# Tuning a minibinder against a Streptomyces PIN domain-containing protein

The target is a PIN domain-containing protein from Streptomyces.

Target sequence: MVLDTNDLLHYSRYDKIPWAKLYGKNTVVVIPHVVVDEIDKKSYATSDTIRRRARGVFALLEQTLTEQRQGEATAGGVRFEVLLDEPQHVRLPNNDDEIVARACELQQAIAPVQVTVLTGDNGMRTRALAWGLEAEKLPEKYRIEQIAARQKEEYLQIITAPDELEPASAP

Starting minibinder: MSRSEEEELEELEVYVRYDLYRAIRSGSLYFVISSIRRLRRRLRERHRRRIRRIGREFSRRYPSRRSRRLIRRFLRILFS

Folding the sequences together gives this model.
Amino acid sequence: MVLDTNDLLHYSRYDKIPWAKLYGKNTVVVIPHVVVDEIDKKSYATSDTIRRRARGVFALLEQTLTEQRQGEATAGGVRFEVLLDEPQHVRLPNNDDEIVARACELQQAIAPVQVTVLTGDNGMRTRALAWGLEAEKLPEKYRIEQIAARQKEEYLQIITAPDELEPASAP
Amino acid sequence: MSRSEEEELEELEVYVRYDLYRAIRSGSLYFVISSIRRLRRRLRERHRRRIRRIGREFSRRYPSRRSRRLIRRFLRILFS
Repeated sequence: MVLDTNDLLHYSRYDKIPWAKLYGKNTVVVIPHVVVDEIDKKSYATSDTIRRRARGVFALLEQTLTEQRQGEATAGGVRFEVLLDEPQHVRLPNNDDEIVARACELQQAIAPVQVTVLTGDNGMRTRALAWGLEAEKLPEKYRIEQIAARQKEEYLQIITAPDELEPASAP
Repeated sequence: MSRSEEEELEELEVYVRYDLYRAIRSGSLYFVISSIRRLRRRLRERHRRRIRRIGREFSRRYPSRRSRRLIRRFLRILFS
């Protein structure tokens, strides 16, 4: 599974996603170098929300790679890897195209193992498919916006229903 | 071989292919050495033939002397 930046910033923290259950135990979650650099840039964003998310993801990634090197259990039951650029690599001008290009290169290298581009962007999925890769998106229930909406709905249900935790809710 | 054993072998083969690619891409075993050691602990005798096949496949795909040397060293550590 090759990730884009939005997978890391706009969904549940990746350690909360059941990767092995969703995609199999034989999955490697691959984060291209350009995505790491985008997260690093976002860690200096003016938005407090975006900055905190980016810093949290970056810190978690460092912890994940350190624990994997020591042989400890990994997030979501799968292996995580950063795919570093080769020495003197020149990136494509568009980061989405760069991600798909790295996924194509990986596919050629590790065939017959299938490479899948994971992205919510329809254009990226279409380009990945056109290049002969697989393409998917994370389930909507892991989007931060969907989690927040579900939590708000659950809270409203609690405050409008009898409180079973307070059986003396009589006057 | 049970489904659970075949699934474990498939997982090991994915990791071997990815780590071989990392070694070739970087020109060194330095960044994969801890992963090779972890794979070695999981590797059983029955896996060696299929893993050697992957090594031959990579040697054909990356035929330079440097790449072939890296692949040989990779397998030597993995099977030690």

Every structure here is predicted and every binding outcome is inferred from those predictions; nothing has been measured.

## Trial 1: V14→L and F58→K

With V14→L and F58→K, the binder is predicted to rank far below the starting design. Originally, V14 in its first helix rests against target V113, while F58 in its third helix grazes target A109. The variant cannot be placed reliably, so its contacts are unknown. A larger leucine could crowd the site, or a charged lysine could suit the nonpolar surface poorly.

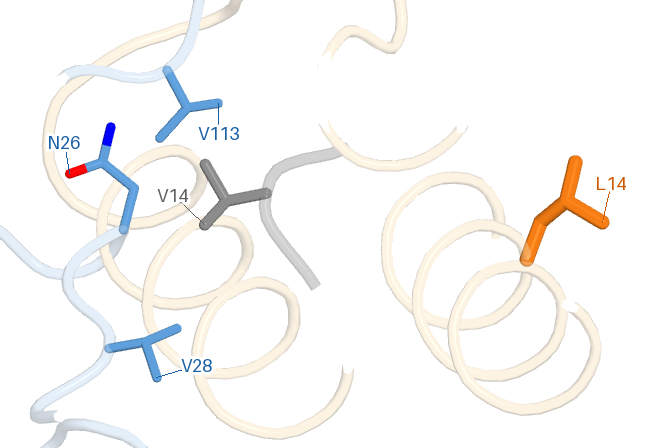
V14→L laid onto the earlier design's pose near target N26, V28 and V113, with the old side chain gray, the new one orange and target residues blue. Here and below, any dashes link polar atoms that lie close in one sampled model; the text goes by what most predictions agree on, which may be fewer bonds.

## Trial 2: R17→I and Y18→V

The complex bearing R17→I and Y18→V is predicted to be looser than the starting one. In the first helix, R17 lies against target I110 and hydrogen-bonds to the backbone of A111, while the binder's Y18 covers target V30, E81 and L106. No trustworthy pose emerges for the variant. Its short, branched side chains probably lack the reach of the originals, and neither can form a hydrogen bond.

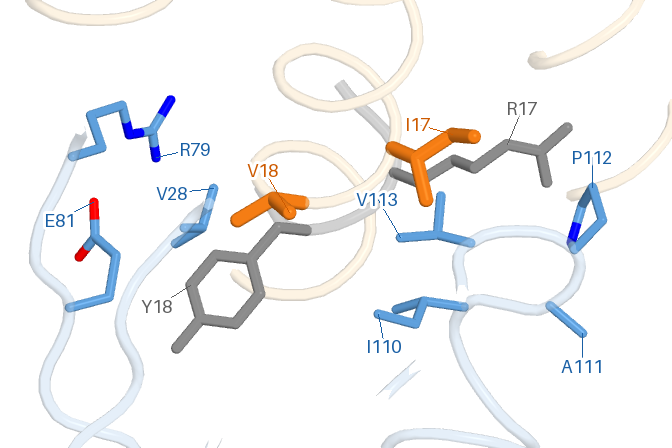
R17→I and Y18→V with target V28, R79, E81 and I110 through V113.

## Trial 3: V14→Y and S35→Q

According to the structural model, V14→Y with S35→Q greatly decreases binding. The changes replace the valine touching target V113 and a second-helix serine that hydrogen-bonds to target R79. Again, the variant's placement is uncertain. Both larger residues tried at binder position 14 accompany steep drops, which suggests limited room, although neither is tested alone.

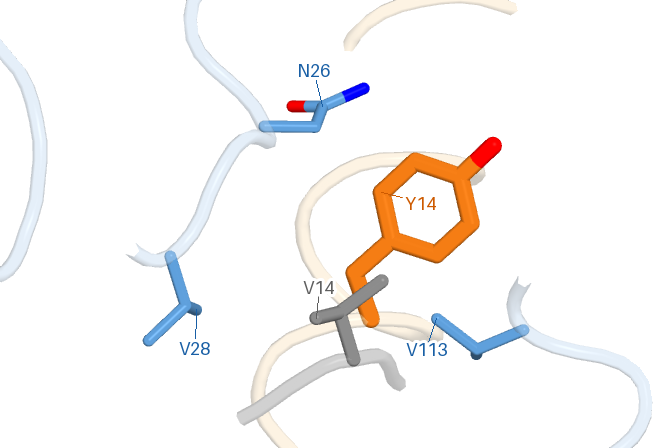
V14→Y beside target N26, V28 and V113.

## Trial 4: R22→E

Honestly, the R22→E mutant looks like a wash in the predictions. R22, in the first helix, forms a salt bridge with target E81 but also sits near the positive target R79. Glutamate gives up both the attraction and the repulsion, and only brushes target L83. The binder's R25 also loses its salt bridge to target E105. The costs and the relief may roughly cancel, and the starting design stays.

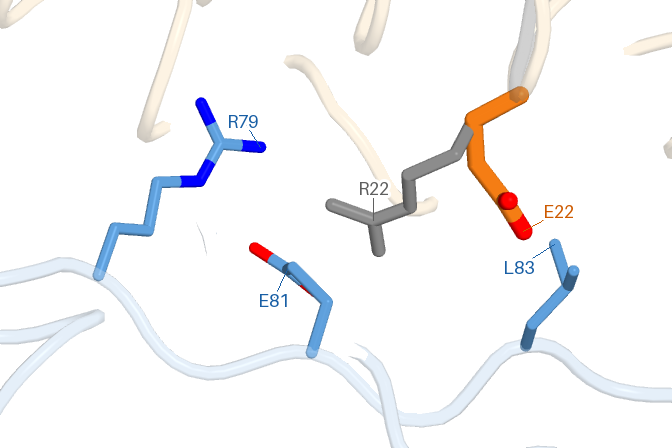
R22→E among target R79, E81 and L83.

## Trial 5: R17→Y and R25→Y

Together, R17→Y and R25→Y seem to diminish predicted affinity. Y17 spreads over target I110, P112 and V113 but lacks arginine's hydrogen bond to the A111 backbone. Farther along the first helix, Y25 hydrogen-bonds to target R102 and the backbone of L84 and E86, yet gives up the salt bridges to E86 and E105. The binder's Y21 also loses its hydrogen bond to target E105. The new contacts apparently cannot repay the lost polar ones.

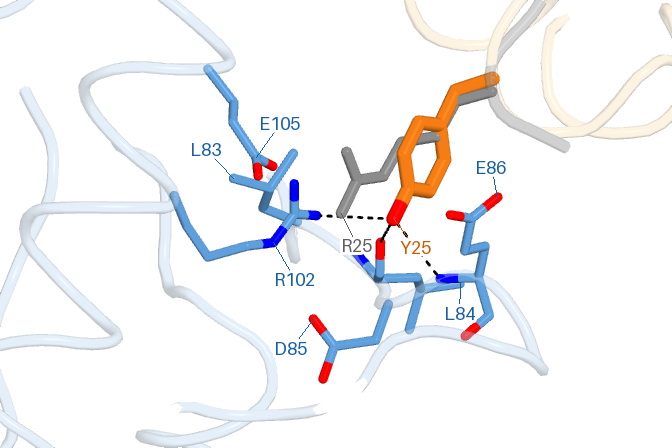
R25→Y with target L83 through E86, R102 and E105.

## Trial 6: E11→Q

E11→Q is predicted to benefit binding relative to the starting design. In the first helix, E11 simply leans on target N26. Glutamine keeps that contact, touches target K25 and hydrogen-bonds to its backbone. The likely reason is that an amide can donate a hydrogen bond to a backbone carbonyl, which a charged carboxylate cannot. The binder's V14 and R38 also gain contact with target N26 and R69, respectively. Q11 is carried forward.

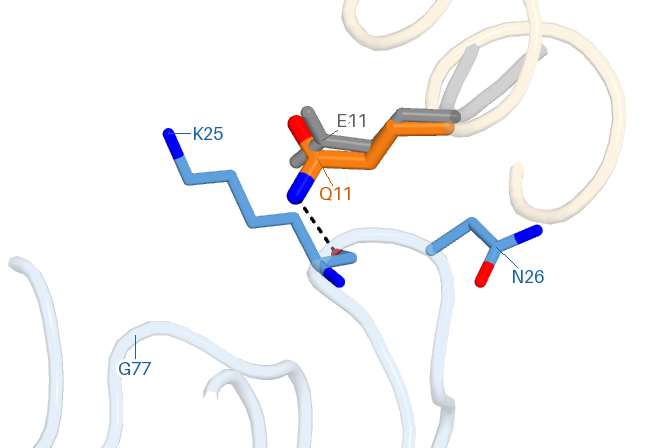
E11→Q near target K25, N26 and G77.

## Trial 7: D19→E and R61→K

With D19→E and R61→K, the binder is expected to rank far below the best design so far. In the first helix, E19 keeps aspartate's salt bridge to target R79 and its proximity to the negative E81. In the third, K61 hydrogen-bonds to the target backbone at Q108 and A109, where arginine reaches A109 and A111. The binder's Q11, V14 and Y18 each lose some packing. Either change might nudge the first helix out of position, but the contacts do not clearly explain so large a drop.

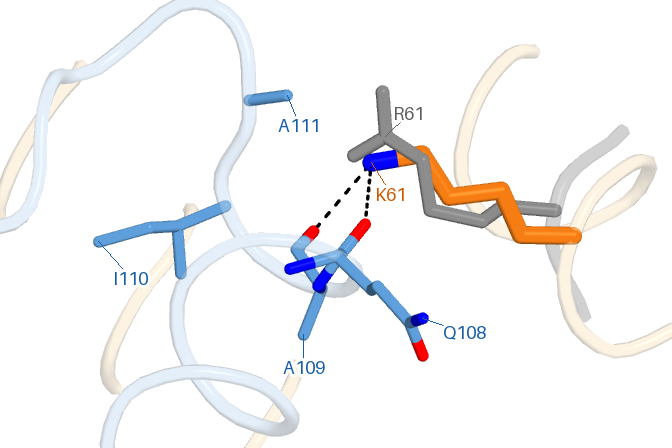
R61→K beside target Q108, A109, I110 and A111.

## Trial 8: E10→A and Y62→F

The modelled complex bearing E10→A and Y62→F is likely tighter than that of the best design so far. Position 10, in the first helix, only skims target N26 before and after. In a binder loop, F62 settles against target A109, which tyrosine hardly reaches, and the binder's F58 gains contact with target I110, although a little packing is lost elsewhere. Removing the hydroxyl may help the ring approach this nonpolar patch, but the alanine could also contribute. Both changes are kept.

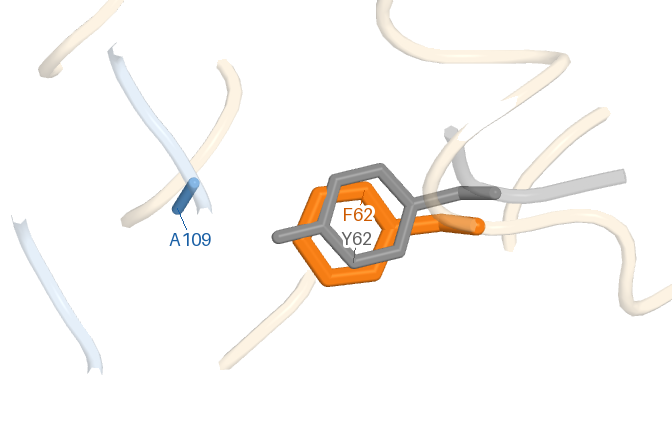
Y62→F next to target A109.

## Trial 9: R22→K and F58→L

According to the structural model, R22→K with F58→L leaves binding essentially unaffected. Like arginine, K22 pairs with target E81 and sits near target R79. The smaller L58 loses phenylalanine's contact with target I110 and only grazes A109. Both changes could be neutral, or a gain could mask a loss. The pair is not adopted.

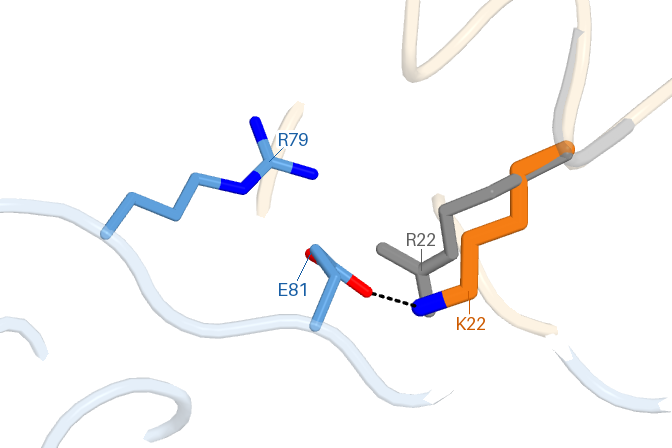
R22→K with target R79 and E81.

## Trial 10: R25→M and R61→Q

The R25→M and R61→Q mutant looks like a big step backward in the predictions. M25 still touches target E86, but loses the salt bridges to E86 and E105 and the hydrogen bond to the L84 backbone. The binder's Q61 bonds to the backbone of target Q108 in place of A109 and A111. Methionine offers much of arginine's length without its charged tip, so the tip may be what matters, though either change could drive the loss.

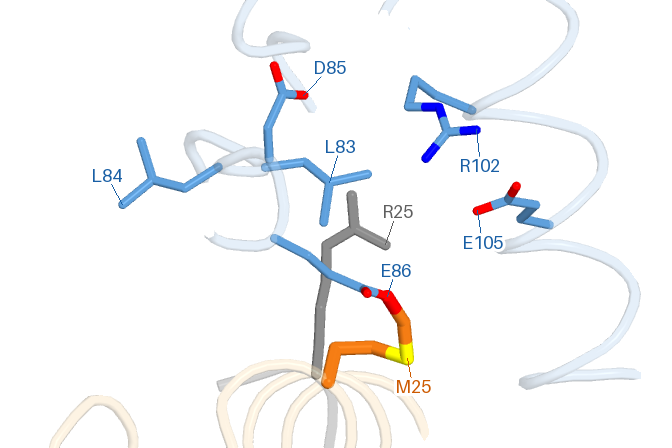
R25→M among target L83 through E86, R102 and E105.

## Trial 11: Y30→D and R61→K

Y30→D and R61→K seem to leave predicted affinity intact. Position 30, in a binder loop, makes no lasting target contact with either side chain. This time K61 preserves the hydrogen bonds to the backbone of target A109 and A111 and adds Q108. Lysine can apparently serve here, which casts suspicion on D19→E in trial 7, although the surrounding sequence differs. Neither change is kept.

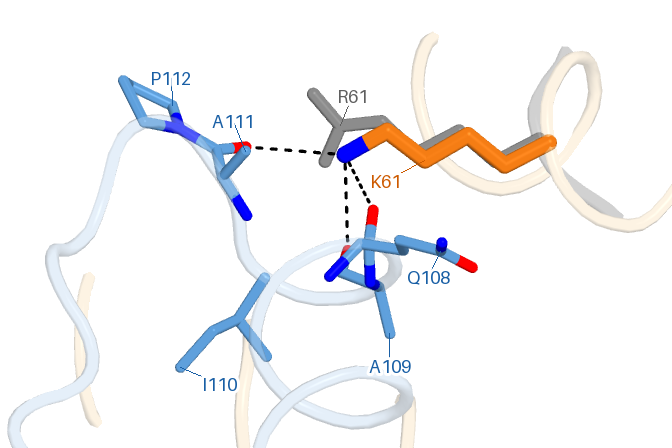
R61→K alongside target Q108 through P112.

## Trial 12: R22→K and H47→Y

R22→K with H47→Y is predicted to benefit binding relative to the best design so far. K22 retains the salt bridge to target E81 and remains near target R79. Position 47, in the third helix, has no steady contact with the target before or after. The contacts do not explain the gain, and neither change can take sole credit. Both are carried forward.

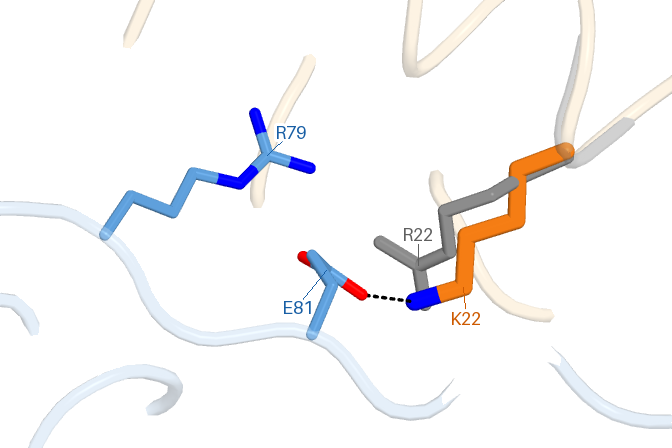
R22→K near target R79 and E81.

## Trial 13: R17→I and R25→L

With R17→I and R25→L, the binder is predicted to rank far below the best design so far. I17 still touches target I110 but loses V113 and the hydrogen bond to the A111 backbone. The binder's L25 merely rests against target E86, with no salt bridges or backbone bond. Hydrophobic side chains seem to preserve some of arginine's packing while leaving its polar partners unanswered.

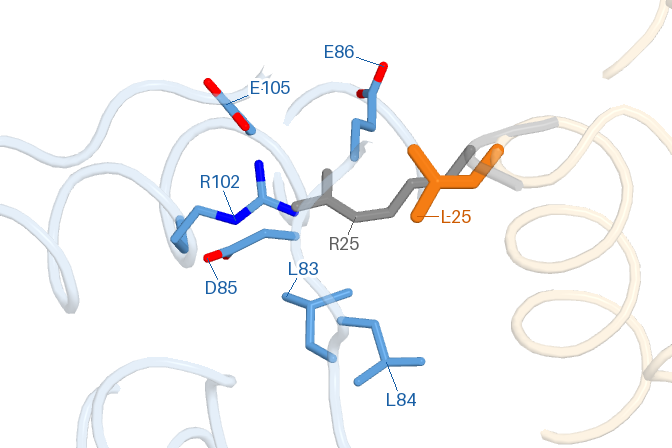
R25→L with target L83 through E86, R102 and E105.

## Trial 14: K22→R and R25→N

The complex bearing K22→R and R25→N is computed to be much looser than that of the best design so far. R22 keeps the salt bridge to target E81. The binder's N25 retains a hydrogen bond to the backbone of target L84, but is too short and uncharged to bridge E86 and E105. Since earlier leading designs carry R22, position 25 is the likelier cause. A backbone bond alone appears insufficient at this acidic patch.

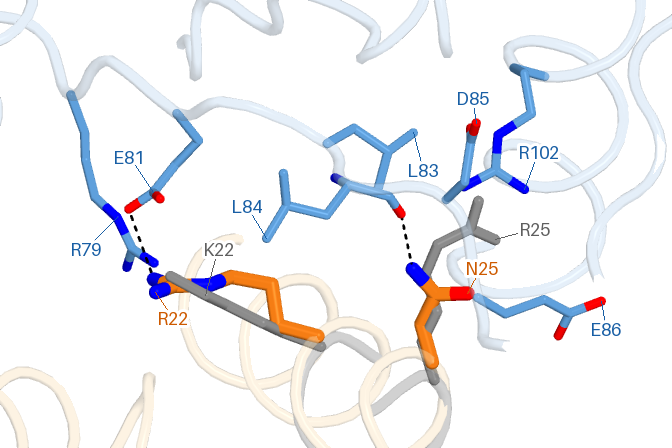
K22→R and R25→N with target R79, E81, L83 through E86 and R102.

## Trial 15: K22→E and R38→Y

According to the structural model, K22→E with R38→Y decreases binding. E22 gives up the salt bridge to target E81, and the binder's R25 again loses its bridge to target E105. In the second helix, R38 hydrogen-bonds to the backbone of target Q68 and R69 and touches G71, whereas tyrosine finds no stable contact. Glutamate at position 22 is tolerated in trial 4, so losing R38 plausibly matters, though giving up lysine may also cost something.

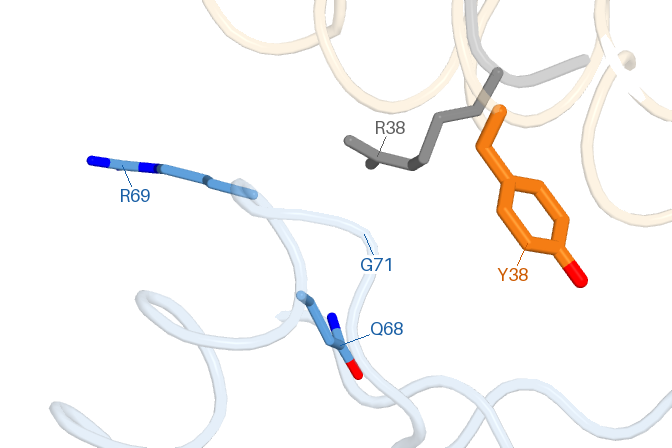
R38→Y near target Q68, R69 and G71.

## Trial 16: Y18→I and R61→Q

Honestly, the modelled Y18→I and R61→Q mutant looks like a step backward. I18 touches target E81 and I110 but leaves V30 and L106, which the tyrosine covers. The binder's Q61 only brushes target Q108 and A109, with no backbone hydrogen bonds. The result fits a preference for a broad ring at position 18 and a long, positive side chain at 61, without separating the two.

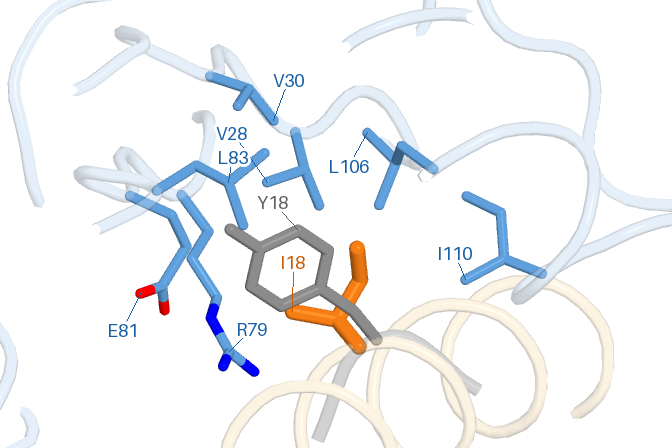
Y18→I amid target V28, V30, R79, E81, L83, L106 and I110.

## Trial 17: Q11→E and K22→R

Q11→E and K22→R seem to diminish predicted affinity. Both restore starting residues. R22 keeps the salt bridge to target E81, while the binder's E11 still touches target N26 but loses the hydrogen bond to the K25 backbone. This mirrors trial 6 and supports a role for the amide, though position 22 may contribute.

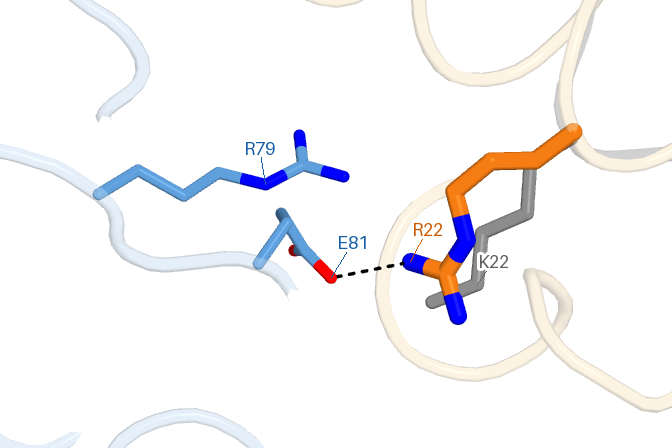
K22→R beside target R79 and E81.

## Trial 18: Q11→H

Q11→H is expected to be detrimental to binding relative to the best design so far. Histidine loses the hydrogen bond to the backbone of target K25 and scarcely reaches N26. New contacts from the binder's Y18 to target V28, and from its S35 to target R79, do not make up the difference. Histidine can donate hydrogen bonds, but its rigid ring probably cannot position a donor as glutamine does. Q11 stays.

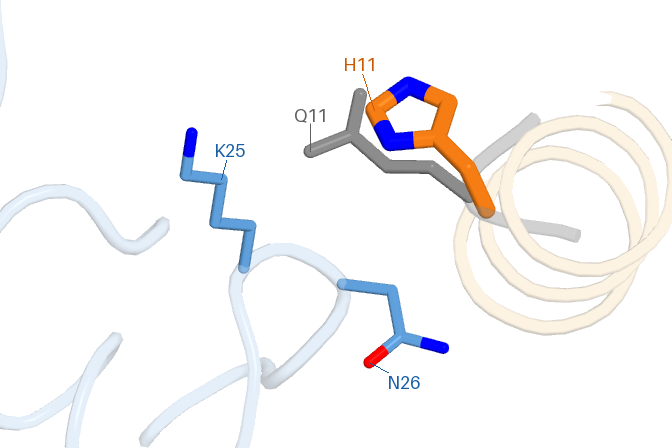
Q11→H next to target K25 and N26.

## The final design

The best design overall comes from trial 12. It carries E10→A, E11→Q, R22→K, H47→Y and Y62→F, is predicted to bind far better than the start, and has a confidently modelled interface.

Final sequence: MSRSEEEELAQLEVYVRYDLYKAIRSGSLYFVISSIRRLRRRLRERYRRRIRRIGREFSRRFPSRRSRRLIRRFLRILFS

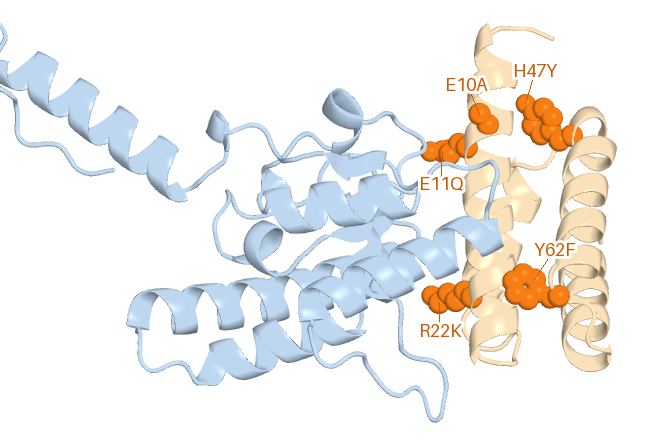
The whole final complex, with the target pale blue, the binder pale orange and side chains that differ from the start shown as orange spheres.

## What this target wants from a binder

The predictions favor an interface carried mainly by the binder's first helix. The cleanest evidence is for glutamine at position 11, which bonds to the backbone of target K25 and outperforms glutamate and histidine in single changes. Most other preferences are inferred from paired changes. Arginine is favored at position 25, where it bridges target E86 and E105, and every variant replacing it fares worse.

Between those positions, the models favor a compact V14 against target V113, an R17 that reaches the backbone of target A111, and an aromatic Y18 over target V30 and L106. The binder's D19 pairs with target R79. Its Y15 and Y21 add packing but are never varied, and position 22 is comparatively forgiving.

Beyond that helix, the predictions favor long, positive hydrogen-bond donors facing the target backbone: arginine at binder position 38, and arginine or possibly lysine at 61. Phenylalanines at 58 and 62 suit the nonpolar patch at target I110 and A109.

The changes to avoid, on these predictions, are adding bulk at binder position 14, shrinking 18 to a branched side chain, and swapping the arginines at 17, 25, 38 or 61 for neutral residues. Lengthening D19 also deserves caution, even when its salt bridge survives.